# Mutating a nanobody against a Glycomycetaceae FMN-binding protein

The target is a pyridoxamine 5'-phosphate oxidase-related FMN-binding protein from Glycomycetaceae.

Target sequence: MTFTPTPRTTSLRVPEKLRYDAEEAYAILDEAYICHIGYAADGVPRVLPTAYARIGDTLYFHGSTGSRAFLNGRDNGVDVCVTVTIHDGIIFSRSWFHHSANYRCVMAHGRAYLVTDEIEKWDALAAIVDHLAPGRSEQSRPPTQKELAQTGVLALRLNEVSVKTRSGGPGEDPDDIGLPYWGGEVPLRTVALEPIPDDDTTVPVPAHLTRE

Starting nanobody, numbered sequentially along the chain: QVQLVESGGGLVQAGGSLRLSCAVSGRTSSIHFIGWFRQAPGKEREFVAGIYTRGDFTYVADSAKGRFTISRDNAKNSVYLQMDSLKPEDTALYYCAARGRLTSPQPTSVEAFAYWGQGTQVTVSS

Backbone model:
């Protein structure tokens, strides 16, 4: 399946660097942990980092400080642009001009709505917890009915989405090849390190969180 | 790999009560949510009530709210639908259904449920 390009998801300068394959977008969304939600409040652009999860063609967010507050005054949802970026490498060139980064980025546009269906909200919260570590929702207490009622969850349908990536080495000028400077890539990877128990934790690190 | 067996259906007079049971067996660790659906003659299956395998949250559809209560007994791997104040329009074949993690944003659609019982008939006479 592919997303249809729109004015907001196309590039006038380098259209060939944008892709619209849904499976590629979903893989990037499923790999990363944090998204950035862009929106406008009273004409002022804002960007918030938040945890998220995907269920099918829908992205769900449970923001700590912003989600319920920035929706409480709105009847019809909020227009957003959500980004997820995976930093794959740093590109070093013999010239300052050709330094760059390798990345995989998803950009999703649309109107995010507060989830009002309690079953959908519960499942979204479980998915957000499981996105942090597979199986984690089974290894922690689910919400009470009161907690569920007090929790805000936003949903964004994934139908206006683009993927932008960069791979490969520096785009060196041919005249620079002979210069006595290093060029190449320093690859980057996010890795989980040894877990640090909270001060009050009395159980050993569970299997779903152990580093391997 | 998961098997669901319903019981407790039957014939009851309007205003009466029935308790349906759903015994769950097999690989129960893959089950996240258990629901009751019903299908009246000539109609599509509709979601009636559901319960998560963990926590205290339950849901009952508007048509049955206040009359039906869903519960579970984890020691017996069973889910119950207590149906009180039954009406002739509650007459249907009642199915127990189970699903794991949601793979689409329609949590109570028939397509969301991977495992189904054979159904138990509930008939409410006027």
């Amino acid at each position: 399946m592919t997303f249809t390009p729109t004015p907001r998801t196309t590039s006038l300068r380098v259209p060939e660097k944008l892709r619209y394959d849904a499976e590629e977008a979903y893989a990037i969304l499923d790999e990363a942990y944090i998204c950035h939600i862009g929106y406008a409040a009273d004409g002022v652009p804002r960007v918030l980092p938040t945890a998220y999860a995907r269920i099918g063609d829908t992205l769900y967010f449970h923001g700590s400080t912003g989600s319920r507050a920035f929706l409480n005054g709105r009847d019809n949802g909020v227009d957003v642009c959500v980004t997820v970026t995976i930093h794959d490498g740093i590109i070093f060139s013999r010239s300052w001009f050709h330094h760059s980064a390798n990345y995989r980025c998803v950009m999703a546009h649309g109107r995010a709505y507060l989830v009002t269906d309690e079953i959908e909200k519960w499942d979204a919260l479980a998915a957000i917890v499981d996105h942090l570590a597979p199986g984690r929702s089974e290894q922690s207490r689910p919400p009470t009915q009161k907690e569920l009622a007090q929790t805000g969850v936003l949903a964004l349908r994934l139908n206006e989405v683009s993927v932008k990536t960069r791979s490969g080495g520096p785009g060196e000028d041919p005249d620079d090849i002979g210069l006595p400077y290093w060029g190449g890539e320093v690859p980057l990877r996010t890795v989980a390190l040894e877990p640090i128990p909270d001060d009050d934790t009395t159980v050993p690190v569970p299997a779903h969180l152990t580093r391997e | 790999q998961v098997q669901l067996v319903e019981s407790g259906g039957g014939l009851v007079q309007a205003g009466g009560s029935l308790r349906l049971s759903c015994a769950v067996s097999g690989r129960t660790s893959s089950i996240h949510f258990i629901g009751w659906f019903r299908q009246a003659p000539g109609k599509e299956r509709e979601f009636v009530a559901g319960i998560y395998t963990r926590g205290d949250f339950t849901y009952v559809a508007d048509s049955a709210k206040g009359r039906f209560t869903i519960s579970r007994d984890n020691a017996k791997n069973s889910v119950y639908l207590q149906m009180d104040s039954l009406k002739p329009e509650d007459t249907a074949l009642y199915y127990c259904a189970a699903r794991g993690r949601l793979t689409s944003p329609q949590p109570t659609s028939v397509e969301a449920f991977a495992y189904w019982g054979q159904g138990t008939q509930v008939t409410v006479s006027s």

All structures and effects described here are computed predictions, unconfirmed by experiment.

## 1. F57D/P105Y

With F57D/P105Y, predicted binding is far weaker than for the starting design, which remains the current lead. The binder's Phe57, in CDR2, lies against target Glu118, Ile119, Trp122, Gln145 and Leu148, while Pro105, in CDR3, rests on target Thr58. The mutant cannot be placed reliably on the target. Aspartate probably suits that partly hydrophobic, partly acidic patch poorly, but either mutation could be responsible.

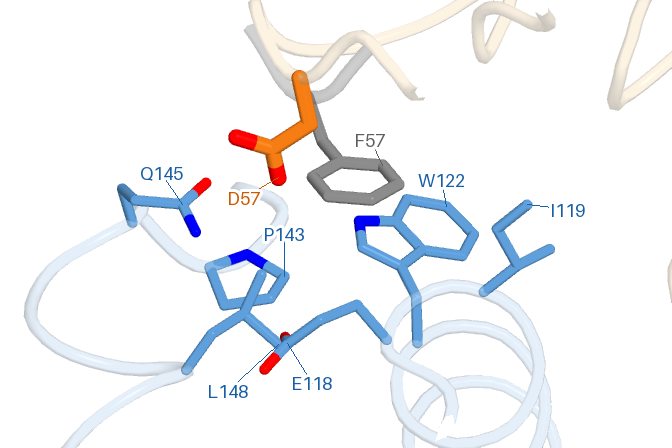
F57D, with the old side chain in gray, the new one in orange, and target residues including Ile119, Trp122 and Leu148 in blue. The close-ups each come from a single predicted structure, whose polar contacts are dashed; only those that persist from model to model count as bonds in the text.

## 2. R54K/G55S

R54K/G55S sharply reduces predicted binding. In the current lead's CDR2, Arg54 hydrogen-bonds to the backbone of target Ser137 and Ser140 and leans on Glu138 and Pro142, which the binder's Gly55 only grazes. No dependable complex emerges for the mutant. Lysine keeps the charge but may not reproduce arginine's spread of hydrogen bonds, and serine may strain a turn that suits glycine.

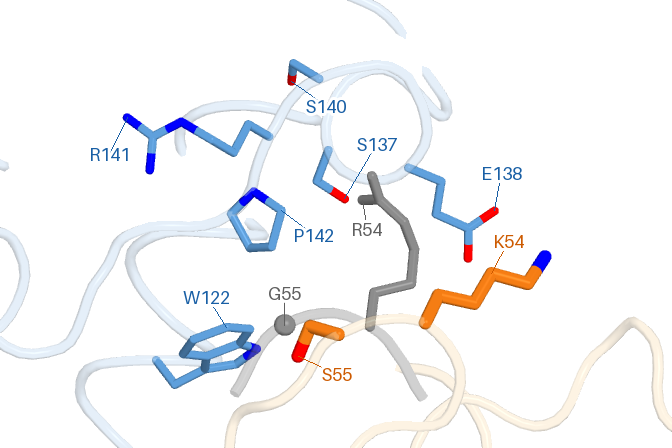
R54K/G55S beside target Ser137, Glu138, Ser140 and Pro142.

## 3. R54K/T108L

The modelled interaction gets much weaker with R54K/T108L. Arg54 is again replaced, this time along with CDR3's Thr108, which sits against target Ile119, and the bound arrangement becomes uncertain. Two large losses sharing R54K suggest that arginine's backbone hydrogen bonds matter, although that mutation is not tested alone.

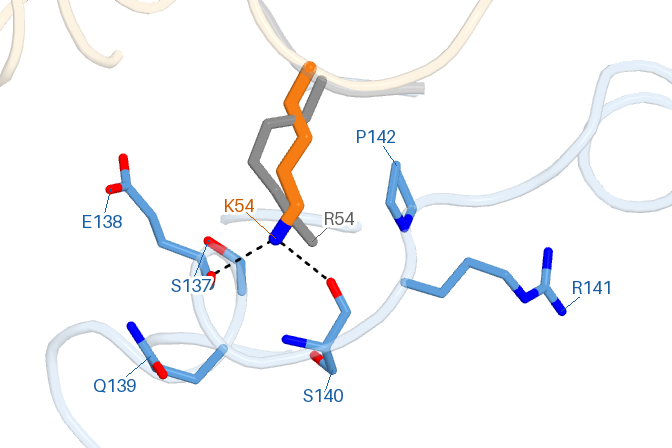
R54K next to the target stretch from Ser137 to Pro142.

## 4. H32I

H32I leaves predicted binding essentially unchanged and is not adopted. His32, in CDR1, hydrogen-bonds to target Glu138, whereas isoleucine only brushes Trp122, Asp123 and Glu138. The binder's Arg101 also settles against target Asp130 and loses its hydrogen bond to Ser137. The histidine's bond appears dispensable.

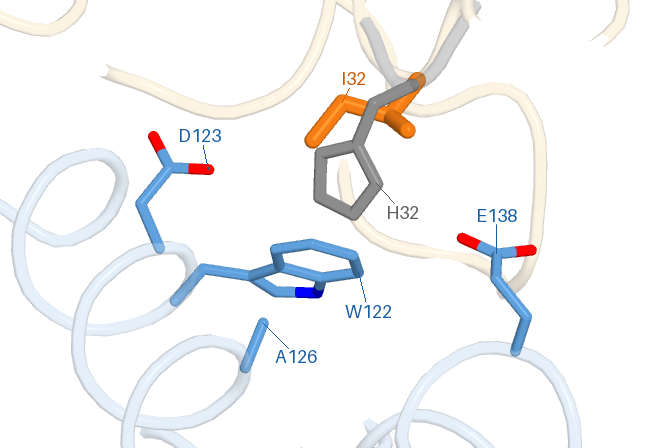
H32I with target Trp122, Asp123, Ala126 and Glu138.

## 5. Y59W/R101L

Predicted binding stays about the same with Y59W/R101L, so the starting design remains the current lead. At CDR2 position 59, tryptophan contacts target Ile119 as tyrosine does. In CDR3, Leu101 gives up arginine's salt bridges to target Asp130 and Glu138 and its hydrogen bond to Ser137, keeping only a faint touch on Asp130. Either those polar contacts add little overall, or the tryptophan offsets their loss.

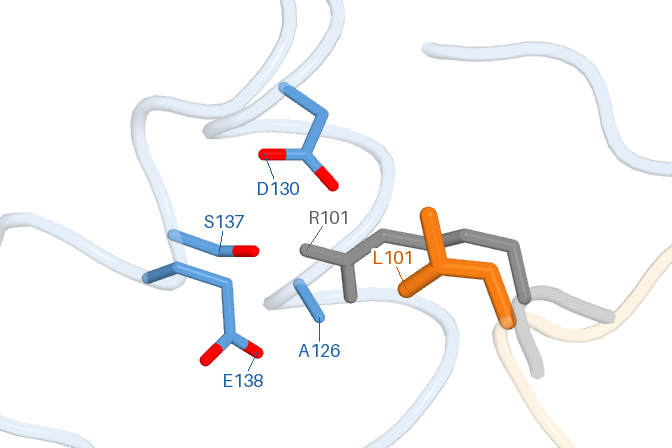
R101L near target Asp130, Ser137 and Glu138.

## 6. H32I/R101K

H32I/R101K improves predicted binding, and this mutant becomes the current lead. Ile32 again exchanges a hydrogen bond to target Glu138 for glancing contacts. Lys101 keeps the salt bridge to target Asp130 but lacks arginine's links to Glu138 and Ser137. Since H32I alone is neutral, the lysine seems to make the difference, at least alongside Ile32. The contacts themselves do not explain the gain.

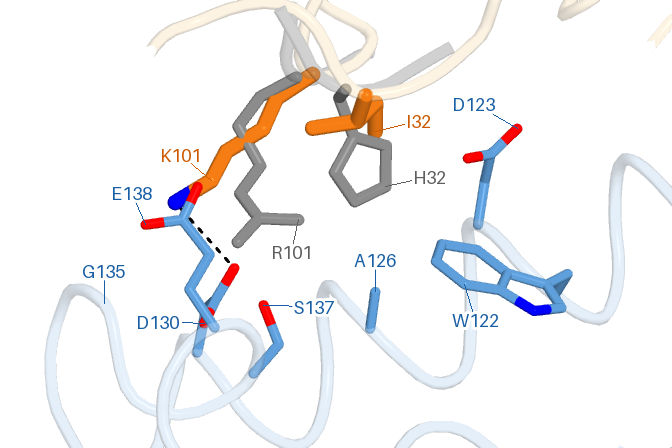
H32I/R101K among target Trp122, Asp123, Asp130, Ser137 and Glu138.

## 7. A112V

A112V makes no appreciable difference to predicted binding and is set aside. Neither alanine nor valine at this CDR3 position keeps a consistent contact with the target, so the extra hydrophobic bulk presumably has nothing to engage.

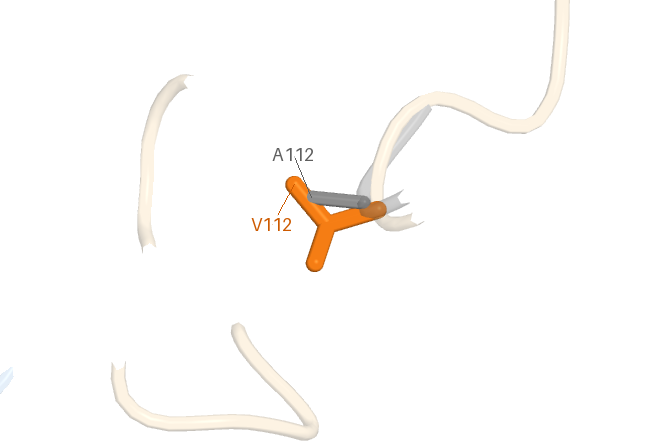
A112V, with no target residue close enough to be drawn.

## 8. I34V/L102W

The modelled interaction gets stronger with I34V/L102W, and both mutations join the current lead. In CDR3, Leu102 touches target Ile55 and Asp123; tryptophan keeps these and extends along the helix to Ala126, Ala127 and Asp130. The binder's Lys101 gains a salt bridge to target Glu138, while Tyr52 loses its packing against target Asp123 but retains the hydrogen bond.

The broad indole ring, covering small alanine side chains, is the likelier cause. CDR1 position 34 has no lasting target contact before or after, though an indirect contribution remains possible.

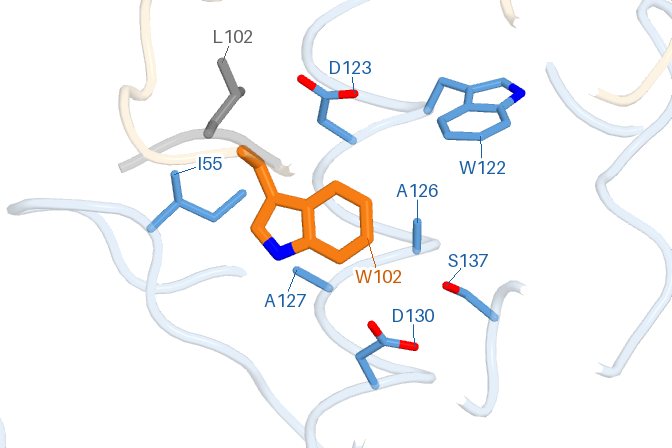
L102W with target Ile55, Asp123, Ala126, Ala127 and Asp130.

## 9. F33Y/P105F

F33Y/P105F greatly reduces predicted binding. In the current lead, CDR1's Phe33 meets target Ile119, and Pro105 fits against target Ile55 and Thr58. The mutant has no well-defined binding mode. A new hydroxyl may be unwelcome beside Ile119, or phenylalanine may disturb a loop shaped by proline; the two effects cannot be separated.

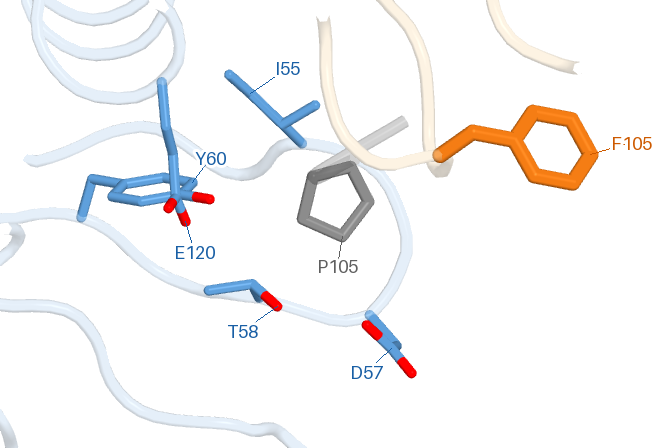
P105F laid onto the earlier design's pose, near target Ile55, Thr58 and Tyr60.

## 10. Y52Q

On its own, Y52Q makes predicted binding far weaker. Tyr52, in CDR2, lies against target Trp122 and hydrogen-bonds to both Asp123 and the Ile119 backbone. With glutamine, the binder finds no convincing placement. Glutamine can form hydrogen bonds, but probably lacks the reach and rigid aromatic face needed to combine them with packing here.

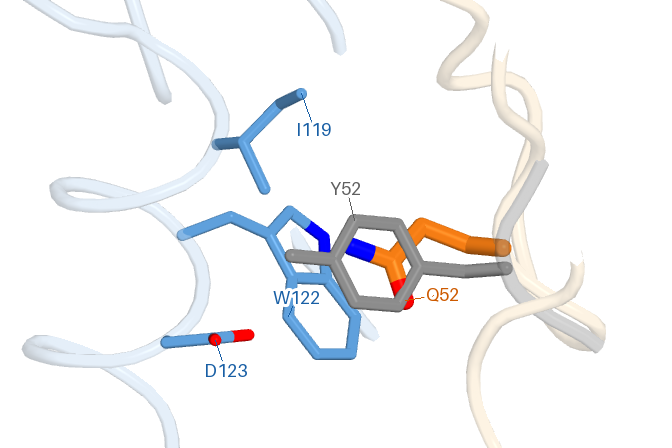
Y52Q facing target Ile119, Trp122 and Asp123.

## 11. W102Y/P107K

Predicted binding drops steeply with W102Y/P107K. Of the tryptophan's target contacts, Tyr102 retains only Asp123. Further along CDR3, Pro107 rests on target Ile119 and Glu120, whereas lysine leaves Ile119, lies against Asp117 and Glu120, and forms a salt bridge with the latter. The binder's Phe47 and Thr108 also lose target Ile119, and Pro105 loses target Thr58. The new charge pair apparently cannot repay so much lost packing.

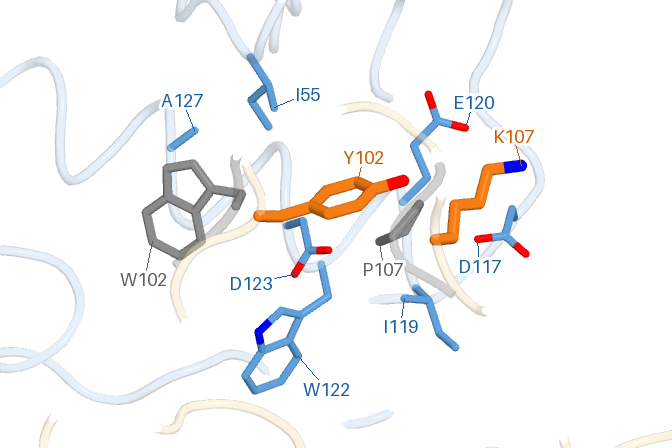
W102Y/P107K with target Ile55, Asp117, Ile119, Glu120 and Asp123.

## 12. Y52R

Y52R weakens the modelled interaction. Arginine preserves the hydrogen bond to the target's Ile119 backbone and the contact with Trp122, and now makes a salt bridge to Asp123. The cost seems to fall on its CDR2 neighbours: Asp56 loses its hydrogen bond to the backbone of target Gln145, and Phe57 loses target Glu118 and Ile119, although Tyr59 picks up Glu118. A complementary charge may help little if it unsettles the surrounding loop.

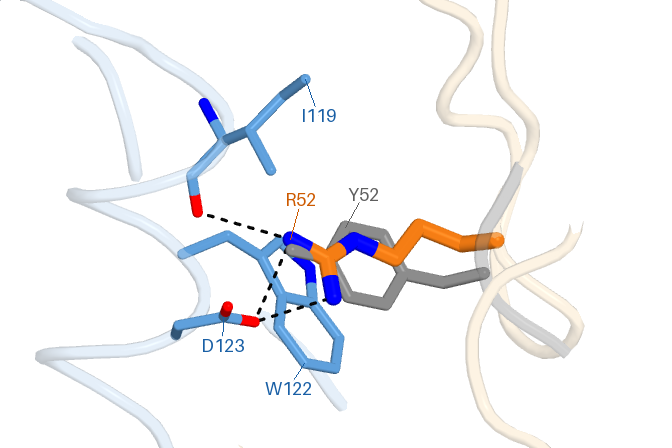
Y52R beside target Ile119, Trp122 and Asp123.

## 13. Y52F/K101R

For Y52F/K101R, predicted binding is much reduced. Phenylalanine keeps the ring at position 52 but lacks the hydroxyl for bonding to target Ile119 and Asp123. Arginine replaces the lysine that bridges to target Asp130 and Glu138. No reliable complex results. Because Arg101 is tolerated in the starting design, the missing hydroxyl is the stronger suspect.

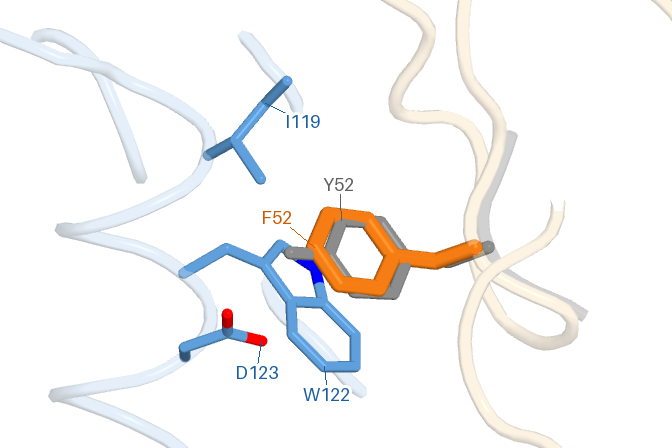
Y52F with target Ile119, Trp122 and Asp123.

## 14. Y52D/P105I

The modelled interaction is far weaker with Y52D/P105I. The mutations replace the tyrosine against target Trp122 and the proline against target Ile55 and Thr58, leaving the binder's position unresolved. A short aspartate may miss tyrosine's hydrogen bonds and repel target Asp123, while losing proline may loosen CDR3.

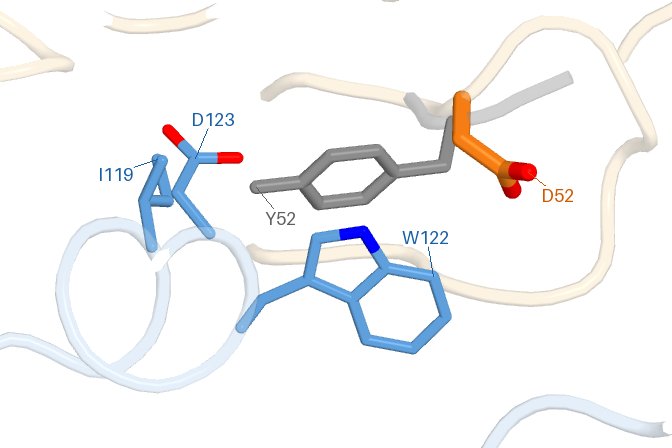
Y52D near target Ile119, Trp122 and Asp123.

## 15. Q106Y

Predicted binding is stronger with Q106Y, which is carried into the current lead. Gln106, in CDR3, has no persistent target contact, but tyrosine hydrogen-bonds to Arg157 on a target strand. The longer, stiffer side chain seems to reach a new partner at no cost to existing contacts.

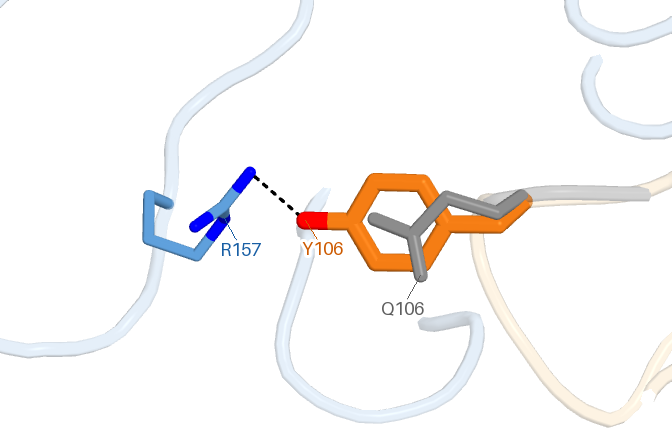
Q106Y and target Arg157.

## 16. Y52D/R54G

Y52D/R54G causes a large fall in predicted binding. It removes both the tyrosine that engages target Ile119, Trp122 and Asp123 and the arginine that bonds to the backbone of target Ser137 and Ser140. The mutant's contacts cannot be assigned with confidence. Aspartate and glycine probably replace neither role, and they make CDR2 more negative opposite an acidic surface.

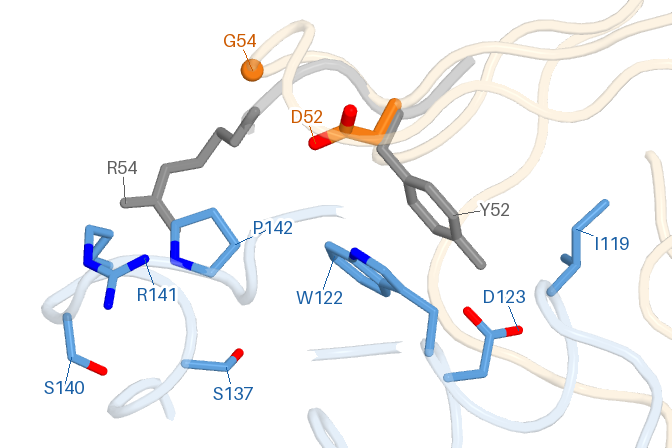
Y52D/R54G laid onto the earlier design's pose, with target Trp122, Asp123, Ser137 and Ser140.

## 17. I32F/R99Y

With I32F/R99Y, predicted binding is much weaker. Ile32 only skims target Trp122 and Asp123, while CDR3's Arg99 forms a salt bridge with Asp123. The mutant yields no trustworthy bound structure. Losing the charge pair is a plausible cause, as is crowding from the two new rings.

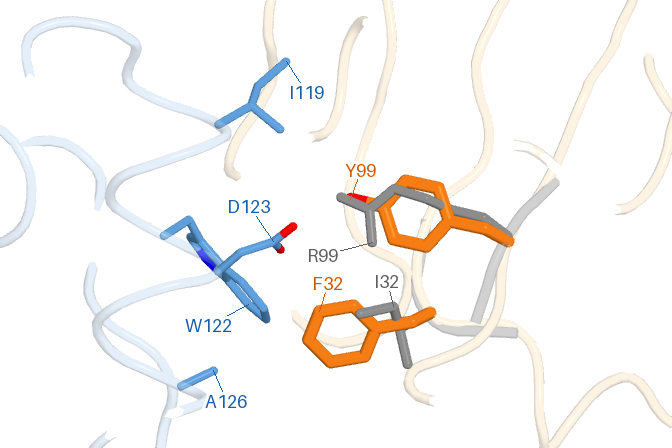
I32F/R99Y laid onto the earlier design's pose, near target Trp122, Asp123 and Ala126.

## The final design and what the predictions favor

The best design is mutant 15, which carries H32I/I34V/R101K/L102W/Q106Y. Its predicted binding is far stronger than that of the starting nanobody, and its interface is modelled with confidence.

Final sequence: QVQLVESGGGLVQAGGSLRLSCAVSGRTSSIIFVGWFRQAPGKEREFVAGIYTRGDFTYVADSAKGRFTISRDNAKNSVYLQMDSLKPEDTALYYCAARGKWTSPYPTSVEAFAYWGQGTQVTVSS

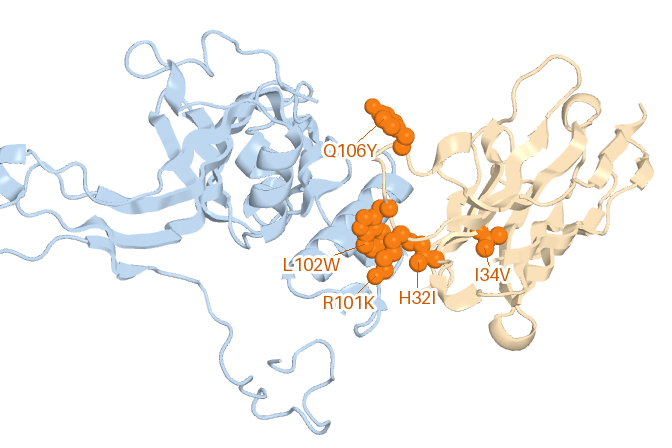
The whole final complex, with the target in pale blue, the binder in pale orange and the side chains that differ from the start as orange spheres.

The predictions favor a binder that surrounds target Ile119 with largely nonpolar surface, supplied here by Phe33, framework Phe47, Phe57, Tyr59, Pro107 and Thr108. Position 52 prefers tyrosine, apparently for both its ring and its hydroxyl. A broad aromatic at 102 covers the target helix, and tyrosine at 106 reaches target Arg157.

Positive side chains complete the modelled interface: Arg54 for the target backbone at Ser137 and Ser140, Arg99 for target Asp123, and lysine at the more tolerant position 101 for target Asp130 and Glu138.

The clearest change to avoid is replacing Tyr52. Acidic residues at 52 or 57, loss of Arg54 or Arg99, and replacement of Pro105 or Pro107 also accompany large predicted losses, though only in double mutants. Overall, the predictions reward extending contact while preserving the existing packing more than adding salt bridges at its expense.